Interviewer: What is the target here?

Designer: It is a HEAT repeat domain-containing protein from Sulfolobaceae, a family of archaea, and the sequence may be just one domain of it. HEAT repeats are pairs of helices stacked side by side.

Interviewer: The binder is a nanobody, numbered straight along its chain. These are the two starting sequences.
Target: MEMDKEKVLNILRNSSNLPLDLIRRLLSDKDKDIKHEAWNYVISNVRDKDFLLELLSFHDTGTRYRAWNSVPEFVERGILTLEEVIKRKEHFLEMLKDSNKVVRALSWYVTLKPLLEMNVVSLGEVLSYSPFLCELINSEFHEVVEGVMQEFKITCKFI
Starting nanobody: QVQLVESGGGLVQAGGSLRLSCAASGSISDFNSMGWYRQAPGKQRELVATILNRGGADYADSVKGRFTISRDNAKNTVYLQMNSLKPEDTAVYYCRHRDFSDFDVIDYWGQGTQVTVSS

Backbone model:
Amino acid sequence: MEMDKEKVLNILRNSSNLPLDLIRRLLSDKDKDIKHEAWNYVISNVRDKDFLLELLSFHDTGTRYRAWNSVPEFVERGILTLEEVIKRKEHFLEMLKDSNKVVRALSWYVTLKPLLEMNVVSLGEVLSYSPFLCELINSEFHEVVEGVMQEFKITCKFI
Amino acid sequence: QVQLVESGGGLVQAGGSLRLSCAASGSISDFNSMGWYRQAPGKQRELVATILNRGGADYADSVKGRFTISRDNAKNTVYLQMNSLKPEDTAVYYCRHRDFSDFDVIDYWGQGTQVTVSS
């Protein structure tokens, strides 16, 4: 039986004990509203460590971004350890060169600084990815690139 | 959806000042940019200034040093302080809200406010 969008949204908003297999499917749903509400459910209700660690390498790029952007909270609340996050840092570094320009820009501008401050990644590792930031300088992300360049003293060269 | 309400346009003498305001309401994302574009008769719409909700402003060369963009994130409102106005600044000024949520880029535009700078 196919569930309609409003029924799915209602279940996500009003339940606290949904099967993780259902949530996993909804976290990659084509409908952006469903995917967003599934993420809200995860933040509010899911404490399963293995599931949350899976999201750090999740196949859906948007959900993986949301997972990495939530790492400071997961560590602060004791749900994940810093060591578990560090072991998976390559999945974040890959987002600094993501083909989705919004994900790439958000990773550089929003997600990066907390992860540097927590020593999940080092500035040296990040700077090797700077060509991917610089690709965005003449795009709708120009102000993002300028902000990141000033913050981390990155220079974009034309080669 | 995002709705934009502009205010502050009008007629001013060259050398004078105006302050534009634009309040955004509706579903405002955690990551967005707001800004001002302008369009003079017979010309293409051009960037004036933008500002990200987390800081970082960008300006057209023609307005650097004369115009200042700022925002109040609690009110989701952007301001453009326009000083040392010149007749060539005469245009309809449009507020733009750029939403980066849901891993797309979506622009919302205001209706525009007229700025006229007389000699």
Where does the nanobody sit?

Designer: Across several helices and one loop of the target. CDR1 and CDR2 face Tyr109, Val110, Glu143 and Val144. CDR3 reaches Glu140 and Phe141 in the loop, then Lys32, Gly62, Tyr65, Arg66 and Val103. So the site mixes acidic, basic and greasy patches. Every verdict on binding here derives from a computed estimate of the interface, and the structures are modelled too; nothing is measured.

Interviewer: The first candidate has two substitutions, leucine 52 to valine and arginine 96 to histidine. What do the old residues do?

Designer: Leu52, in CDR2, packs against target Tyr109, Glu143 and Val144. Arg96, in CDR3, only grazes Glu143. The candidate comes out behind in the prediction, so the starting design stays the reference. No new contacts can be read reliably. Histidine carries less positive charge than arginine, which may suit Glu143 less, but the pair can't be separated.

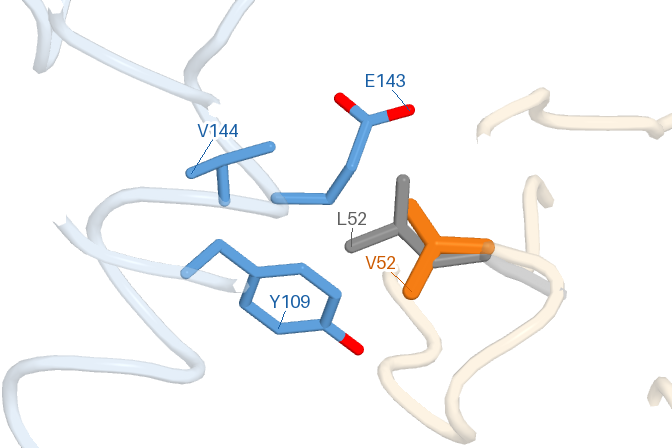
Leucine 52 to valine, with the old side chain gray, the new one orange and target residues Tyr109, Glu143 and Val144 blue. These views use one predicted model apiece and draw its polar contacts as dashes; the discussion ignores those that don't recur across predictions.

Interviewer: Next, arginine 54 to tyrosine with arginine 98 to valine?

Designer: Arg54, in CDR2, hydrogen-bonds to target Tyr109 through its backbone and lies against Tyr109 and Val110. Arg98, in CDR3, uses its side chain to hydrogen-bond the backbone of Glu140. This pair is predicted to diminish binding, and the reference stands. The new contacts are unclear. A likely factor is that valine can neither make that hydrogen bond nor offer a charge to Glu140.

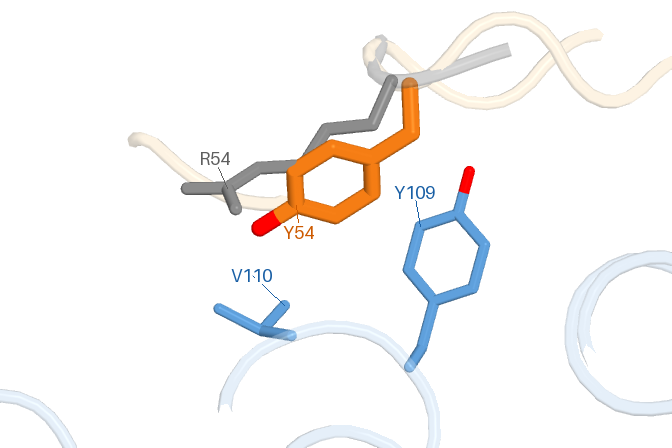
Arginine 54 to tyrosine, beside target residues Tyr109 and Val110.

Interviewer: Then phenylalanine 31 to tyrosine and aspartate 104 to glutamate?

Designer: Phe31, in CDR1, makes slight contact with target Leu106, while Asp104, in CDR3, forms a salt bridge with Lys32. The candidate lands level with the reference, which is kept. Tyr31 gains a hydrogen bond to Asn69 and packs on Leu106 and Val110; Glu104 keeps the salt bridge. The preserved charge probably helps explain why nothing is lost, though the contacts don't say why Tyr31's gains bring no advantage.

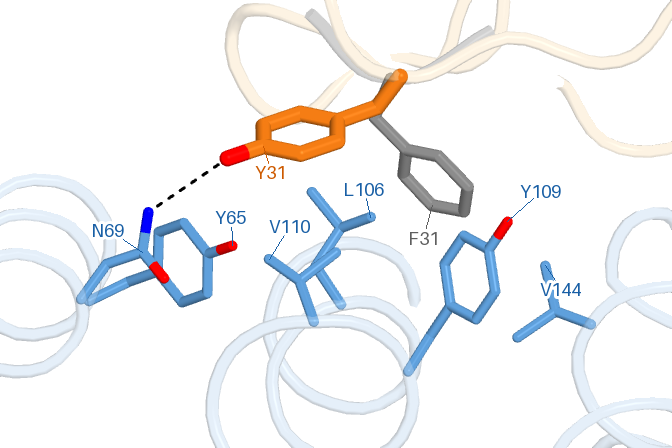
Phenylalanine 31 to tyrosine, near target residues Tyr65, Asn69, Leu106, Tyr109, Val110 and Val144.

Interviewer: What about serine 33 to methionine plus arginine 98 to glutamate?

Designer: Ser33, in CDR1, hydrogen-bonds to target Glu143, and Arg98 holds the backbone of Glu140. The prediction puts this candidate behind, leaving the reference unchanged. Its contacts can't be modelled with confidence. Glutamate at 98 sets a negative charge near the acidic Glu140, so repulsion is a reasonable suspect.

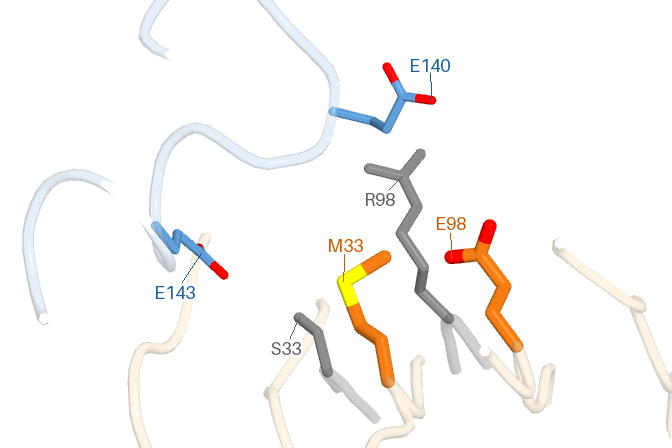
Serine 33 to methionine and arginine 98 to glutamate, near target residues Glu140 and Glu143.

Interviewer: And phenylalanine 100 to tyrosine with aspartate 104 to asparagine?

Designer: Phe100, in CDR3, packs on target Phe141, and Asp104 pairs with Lys32. Binding is predicted to diminish, so this one isn't carried forward. The new side chains have no dependable placement. Asparagine has no charge to offer Lys32, which may account for part of the drop.

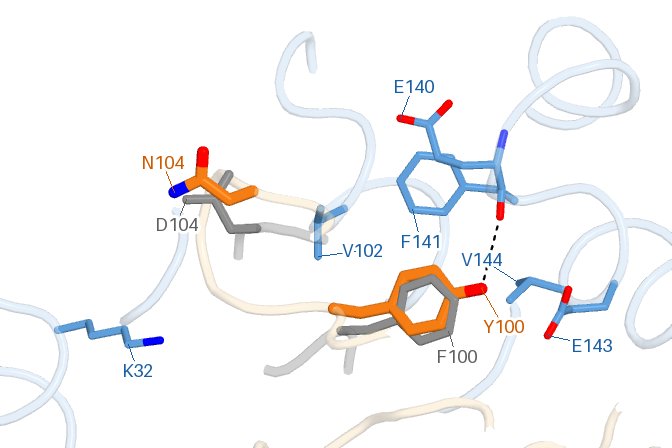
Phenylalanine 100 to tyrosine and aspartate 104 to asparagine, near target residues Lys32, Val102, Glu140, Phe141, Glu143 and Val144.

Interviewer: Phenylalanine 31 to histidine and glycine 55 to glutamine?

Designer: Phe31 still only brushes target Leu106, and Gly55, in CDR2, lightly meets Tyr109. The candidate comes out far ahead in the prediction and becomes the reference. The whole nanobody shifts. His31 now packs on Tyr109 and Val110, and Gln55 lightly touches Gly147, Gln150 and Glu151. Asn32, through its backbone, and Asn53 hydrogen-bond to Tyr109, and Arg98 forms a salt bridge with Glu140. Arg54's packing on Val110 and Val105's on Glu140 and Phe141 are lost. An aromatic histidine suits Tyr109, but the shift keeps the credit from being assigned to either substitution.

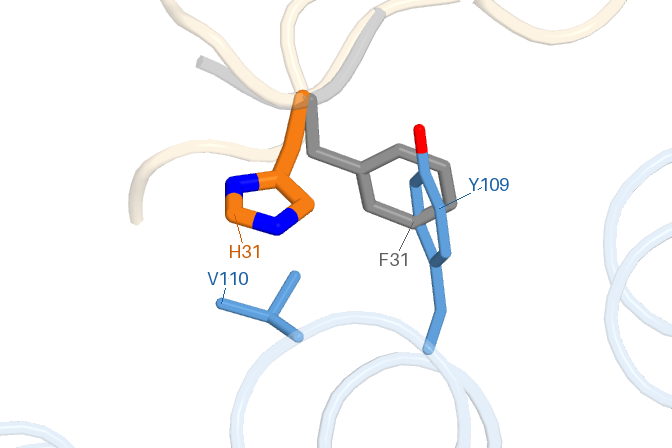
Phenylalanine 31 to histidine, beside target residues Tyr109 and Val110.

Interviewer: On that new reference, arginine 98 to glycine and serine 101 to asparagine?

Designer: Arg98 now pairs with both Glu140 and Glu143 of the target, besides bonding to the backbone of Glu140. Ser101, also in CDR3, lightly touches Asn69. This candidate falls far behind in the prediction, and the reference holds. No replacement contacts can be trusted. Glycine has no side chain to answer those two acids, probably a serious loss.

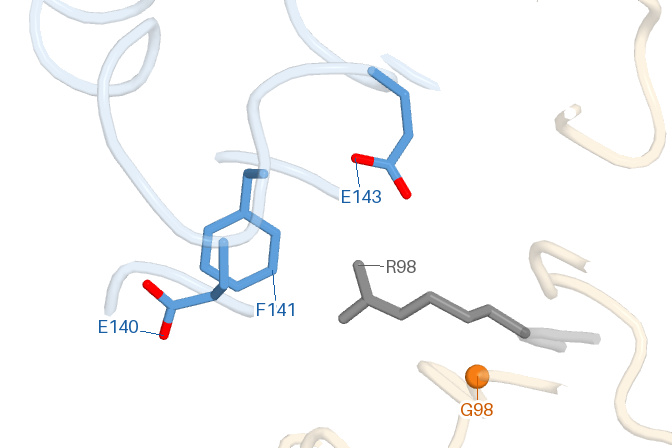
Arginine 98 to glycine, near target residues Glu140, Phe141 and Glu143.

Interviewer: Serine 33 to asparagine, together with aspartate 104 to arginine?

Designer: Ser33 hydrogen-bonds to and packs on target Glu143. Asp104, since the shift, forms its salt bridge with Arg66. The pair is predicted to diminish binding greatly; the reference remains. The modelled contacts are too uncertain to read. Arginine at 104 would face another arginine, so like charges likely repel.

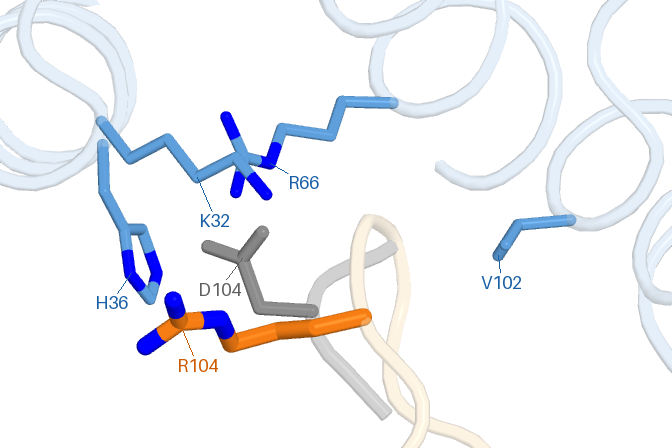
Aspartate 104 to arginine, near target residues Lys32, His36, Arg66 and Val102.

Interviewer: Now leucine 52 to alanine and alanine 57 to threonine.

Designer: Leu52 packs on target Tyr109, Glu143 and Gly147; Ala57, in CDR2, has no lasting contact. The candidate comes out ahead and becomes the reference. Ala52 keeps Tyr109 and Glu143, Thr57 lightly touches His142, Glu143 and Glu146, and Thr50 gains a hydrogen bond to Glu143. There are costs: His31's packing on Tyr109, Asn32's backbone bond to it and Asp58's bond to His142 go, and Asp58 now sits near the like-charged Glu143. Perhaps the new polar contact at Glu143 outweighs these, but the two substitutions aren't separated.

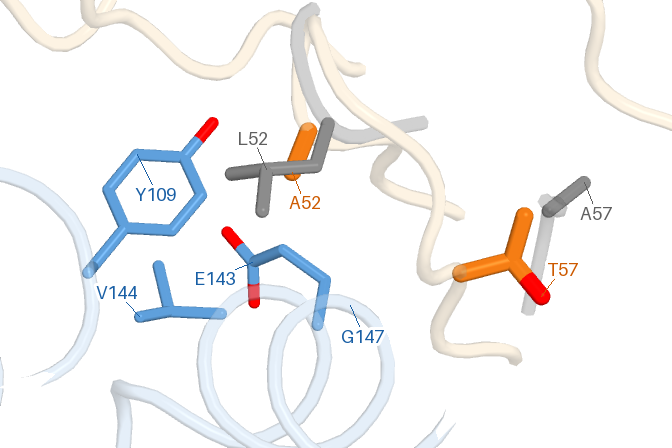
Leucine 52 to alanine and alanine 57 to threonine, near target residues Tyr109, Glu143, Val144 and Gly147.

Interviewer: Asparagine 32 to arginine with asparagine 53 to aspartate?

Designer: Asn32 grazes target Tyr109, while Asn53, in CDR2, hydrogen-bonds to it through both backbone and side chain. Predicted binding drops sharply, and the reference stays. Arg32 has no steady contact; Asp53 still bonds to Tyr109 and packs on it. Arg96 gains a salt bridge with Glu143 and Val105 packs on Glu140 and Phe141, but Thr50's bond to Glu143 and Arg98's salt bridge with Glu140 disappear. Losing those polar ties may matter most.

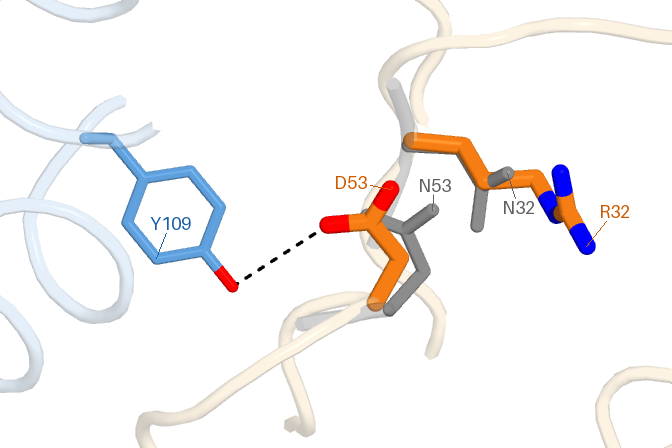
Asparagine 32 to arginine and asparagine 53 to aspartate, beside target residue Tyr109.

Interviewer: Threonine 50 to leucine and phenylalanine 100 to tyrosine?

Designer: Thr50, in CDR2, hydrogen-bonds to target Glu143. Phe100 now nestles among Leu106, Tyr109, Phe141 and Val144. The candidate comes out far behind, so the reference is unchanged. Its new contacts remain unresolved. Leucine's side chain cannot hydrogen-bond to Glu143, a plausible contributor.

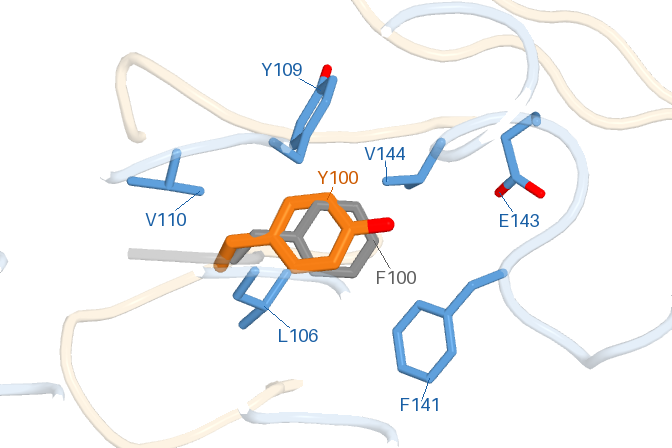
Phenylalanine 100 to tyrosine, near target residues Leu106, Tyr109, Val110, Phe141, Glu143 and Val144.

Interviewer: Threonine 57 to alanine with aspartate 58 to glutamate?

Designer: Thr57 lightly touches target His142, Glu143 and Glu146. Asp58, also in CDR2, packs on His142 with its charge close to Glu143. A large loss of binding is predicted, and the reference holds. Ala57 still touches Glu143 and Glu146, and Glu58 behaves much like Asp58. His31 packs on Leu106, and Gln55 gains a backbone bond to Tyr109 and packs on Gly147. However, three salt bridges vanish: Arg54 with Glu151, Arg98 with Glu140 and Asp104 with Arg66. That lost charge pairing probably dominates.

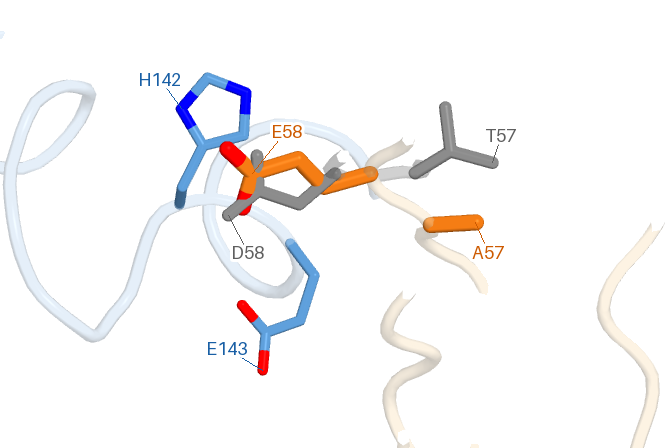
Threonine 57 to alanine and aspartate 58 to glutamate, near target residues His142 and Glu143.

Interviewer: Asparagine 53 to threonine, plus phenylalanine 100 to arginine?

Designer: Asn53 makes its two kinds of hydrogen bond to target Tyr109, and Phe100 fills the same largely greasy pocket. The prediction places this far behind; the reference is retained. Neither new residue has a reliable pose. A charged arginine is likely a poor substitute for phenylalanine beside Leu106, Phe141 and Val144.

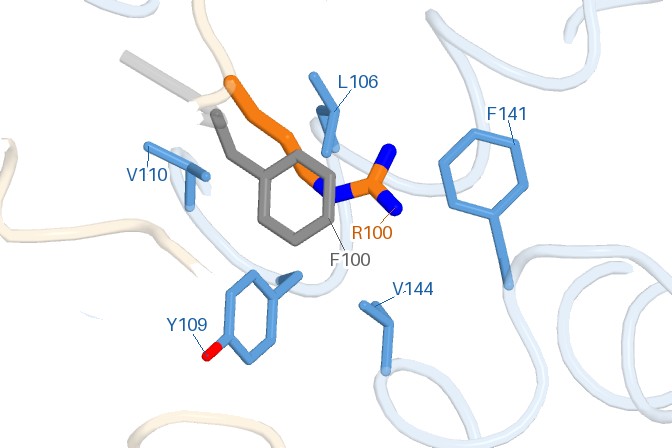
Phenylalanine 100 to arginine, near target residues Leu106, Tyr109, Val110, Phe141 and Val144.

Interviewer: Asparagine 53 to aspartate again, now with arginine 98 to threonine?

Designer: Asn53 bonds to target Tyr109 as before, and Arg98 bonds to the backbone of Glu140 and pairs with its charge. Binding is predicted to diminish greatly, so the reference stays. The new contacts can't be pinned down. Threonine is polar but uncharged, so it can't replace the salt bridge.

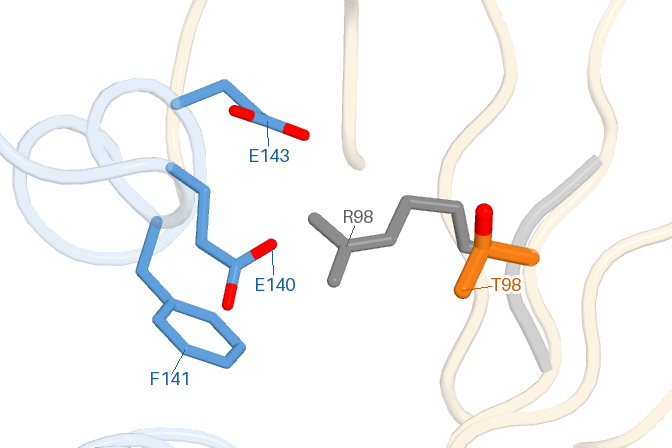
Arginine 98 to threonine, near target residues Glu140, Phe141 and Glu143.

Interviewer: Asparagine 32 to proline and serine 33 to glutamine?

Designer: Asn32 touches target Tyr109 lightly; Ser33 bonds to and packs on Glu143. This candidate trails the reference by a wide margin in the prediction and is dropped. No confident contacts replace the old ones. Glutamine is much larger than serine, so crowding at Glu143 is possible.

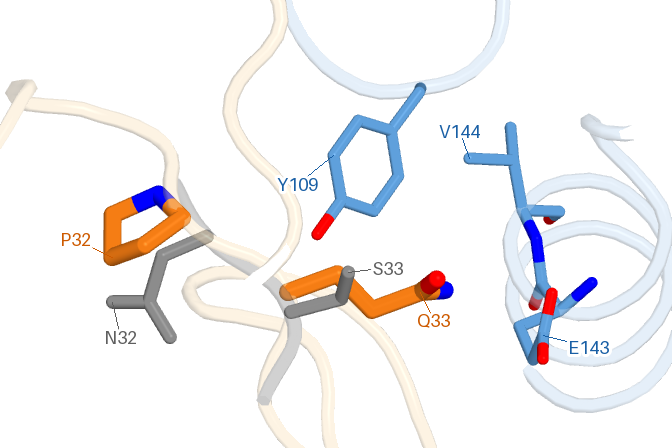
Asparagine 32 to proline and serine 33 to glutamine, near target residues Tyr109, Glu143 and Val144.

Interviewer: Isoleucine 51 to threonine with glycine 56 to aspartate?

Designer: Both are in CDR2. Ile51 grazes target Glu143, and Gly56 lightly touches Glu143, Glu146, Gly147 and Gln150. The candidate comes out far behind, and the reference persists. Thr51 has no steady contact, while Asp56 packs on Gly147 and Gln150. Asp58 gains a bond to His142, but Thr50 loses its bond to and packing on Glu143, and Ala52 its packing on Tyr109. Another acid near Glu143 and Glu146 is probably unwelcome.

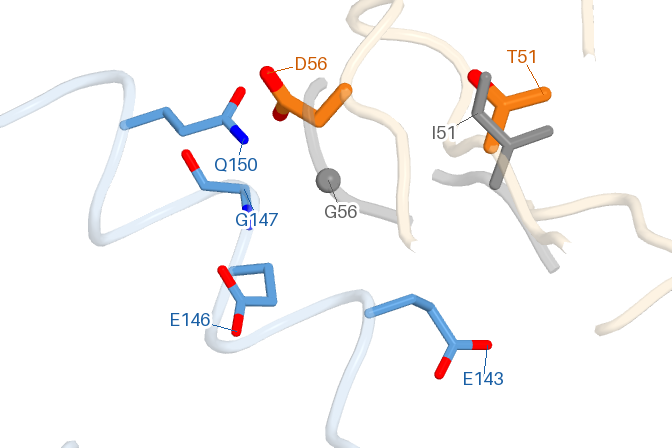
Isoleucine 51 to threonine and glycine 56 to aspartate, near target residues Glu143, Glu146, Gly147 and Gln150.

Interviewer: Aspartate 58 to glutamine and aspartate 102 to serine?

Designer: Asp58 packs on target His142 near Glu143, and Asp102, in CDR3, forms a salt bridge with Arg66. Predicted binding falls steeply, leaving the reference in place. Gln58 keeps His142 and removes the like charge, but Ser102 only grazes Arg66 and Leu106, and Asp104 loses its salt bridge with Arg66. Leaving that arginine without an acidic partner is the likeliest problem.

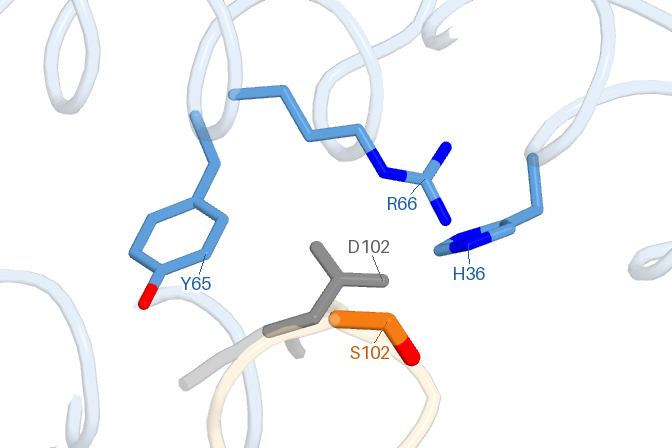
Aspartate 102 to serine, near target residues His36, Tyr65 and Arg66.

Interviewer: Asparagine 53 to aspartate once more, this time with isoleucine 106 to leucine?

Designer: Asn53 has its familiar bonds to target Tyr109; Ile106, in CDR3, has no steady contact. The candidate comes out ahead and becomes the reference. Asp53 keeps both kinds of bond and adds packing on Tyr109, where His31 packs again. That fuller contact may help. Leu106 still touches nothing steadily, so the contacts don't reveal its share. Aspartate 53 also appears in two candidates that fall far behind, so it evidently depends on its company.

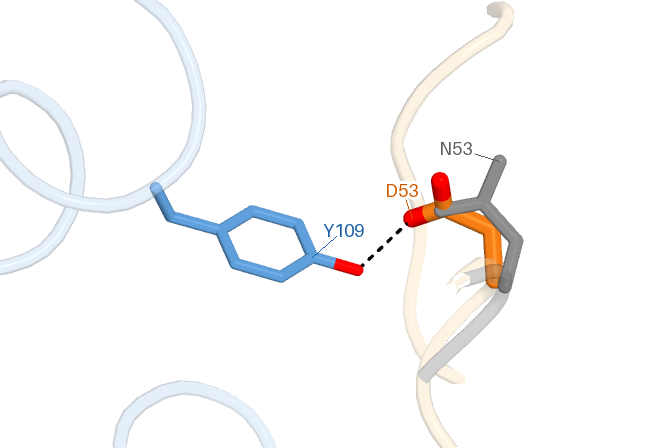
Asparagine 53 to aspartate, beside target residue Tyr109.

Interviewer: Which design is best overall, and how does it compare with the start?

Designer: This reference is the best, and it comes out far ahead of the start in the prediction. It carries histidine 31, alanine 52, aspartate 53, glutamine 55, threonine 57 and leucine 106.
Final nanobody: QVQLVESGGGLVQAGGSLRLSCAASGSISDHNSMGWYRQAPGKQRELVATIADRQGTDYADSVKGRFTISRDNAKNTVYLQMNSLKPEDTAVYYCRHRDFSDFDVLDYWGQGTQVTVSS

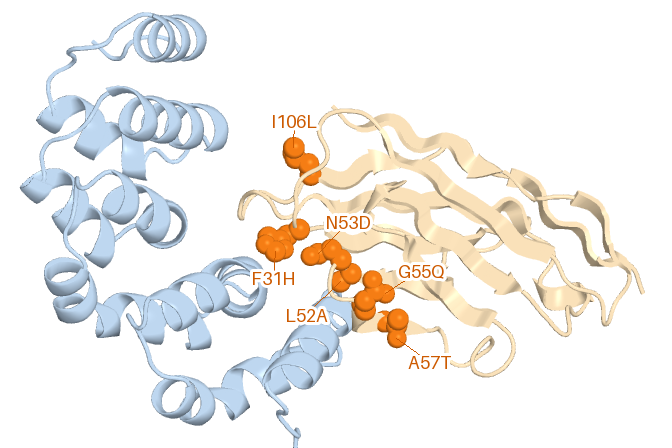
The whole final complex, with the target pale blue, the binder pale orange and the side chains changed from the start shown as orange spheres.

Interviewer: So what does this target want from a binder?

Designer: The predictions favor matching each patch in kind. At Glu140 and Glu143, they favor a long, positive side chain at position 98: valine, glutamate, glycine and threonine all fall behind there, though always with a partner substitution. Near Glu143, small, polar Ser33 is worth keeping, since methionine, asparagine and glutamine all sit in losing pairs. Thr50 looks useful too, on thinner evidence.

At Arg66 and Lys32, they favor acids at 102 and 104. Glutamate at 104 holds level, while asparagine and arginine there, and serine at 102, belong to candidates that fall behind. Among Leu106, Tyr109, Phe141 and Val144, phenylalanine 100 is favored over tyrosine or arginine, again only from pairs. Phe103, among Gly62, Tyr65, Arg66 and Val103, is never varied, so its importance is untested.

Around Tyr109, histidine 31, a small residue at 52 and aspartate 53 all feature in the best design, but none is proven alone; valine 52 sits in a losing pair. The predictions advise against leaving the target's charges unpaired, putting an acid at 56 near its glutamates, or putting arginine or proline at 32, with the same caution about paired substitutions.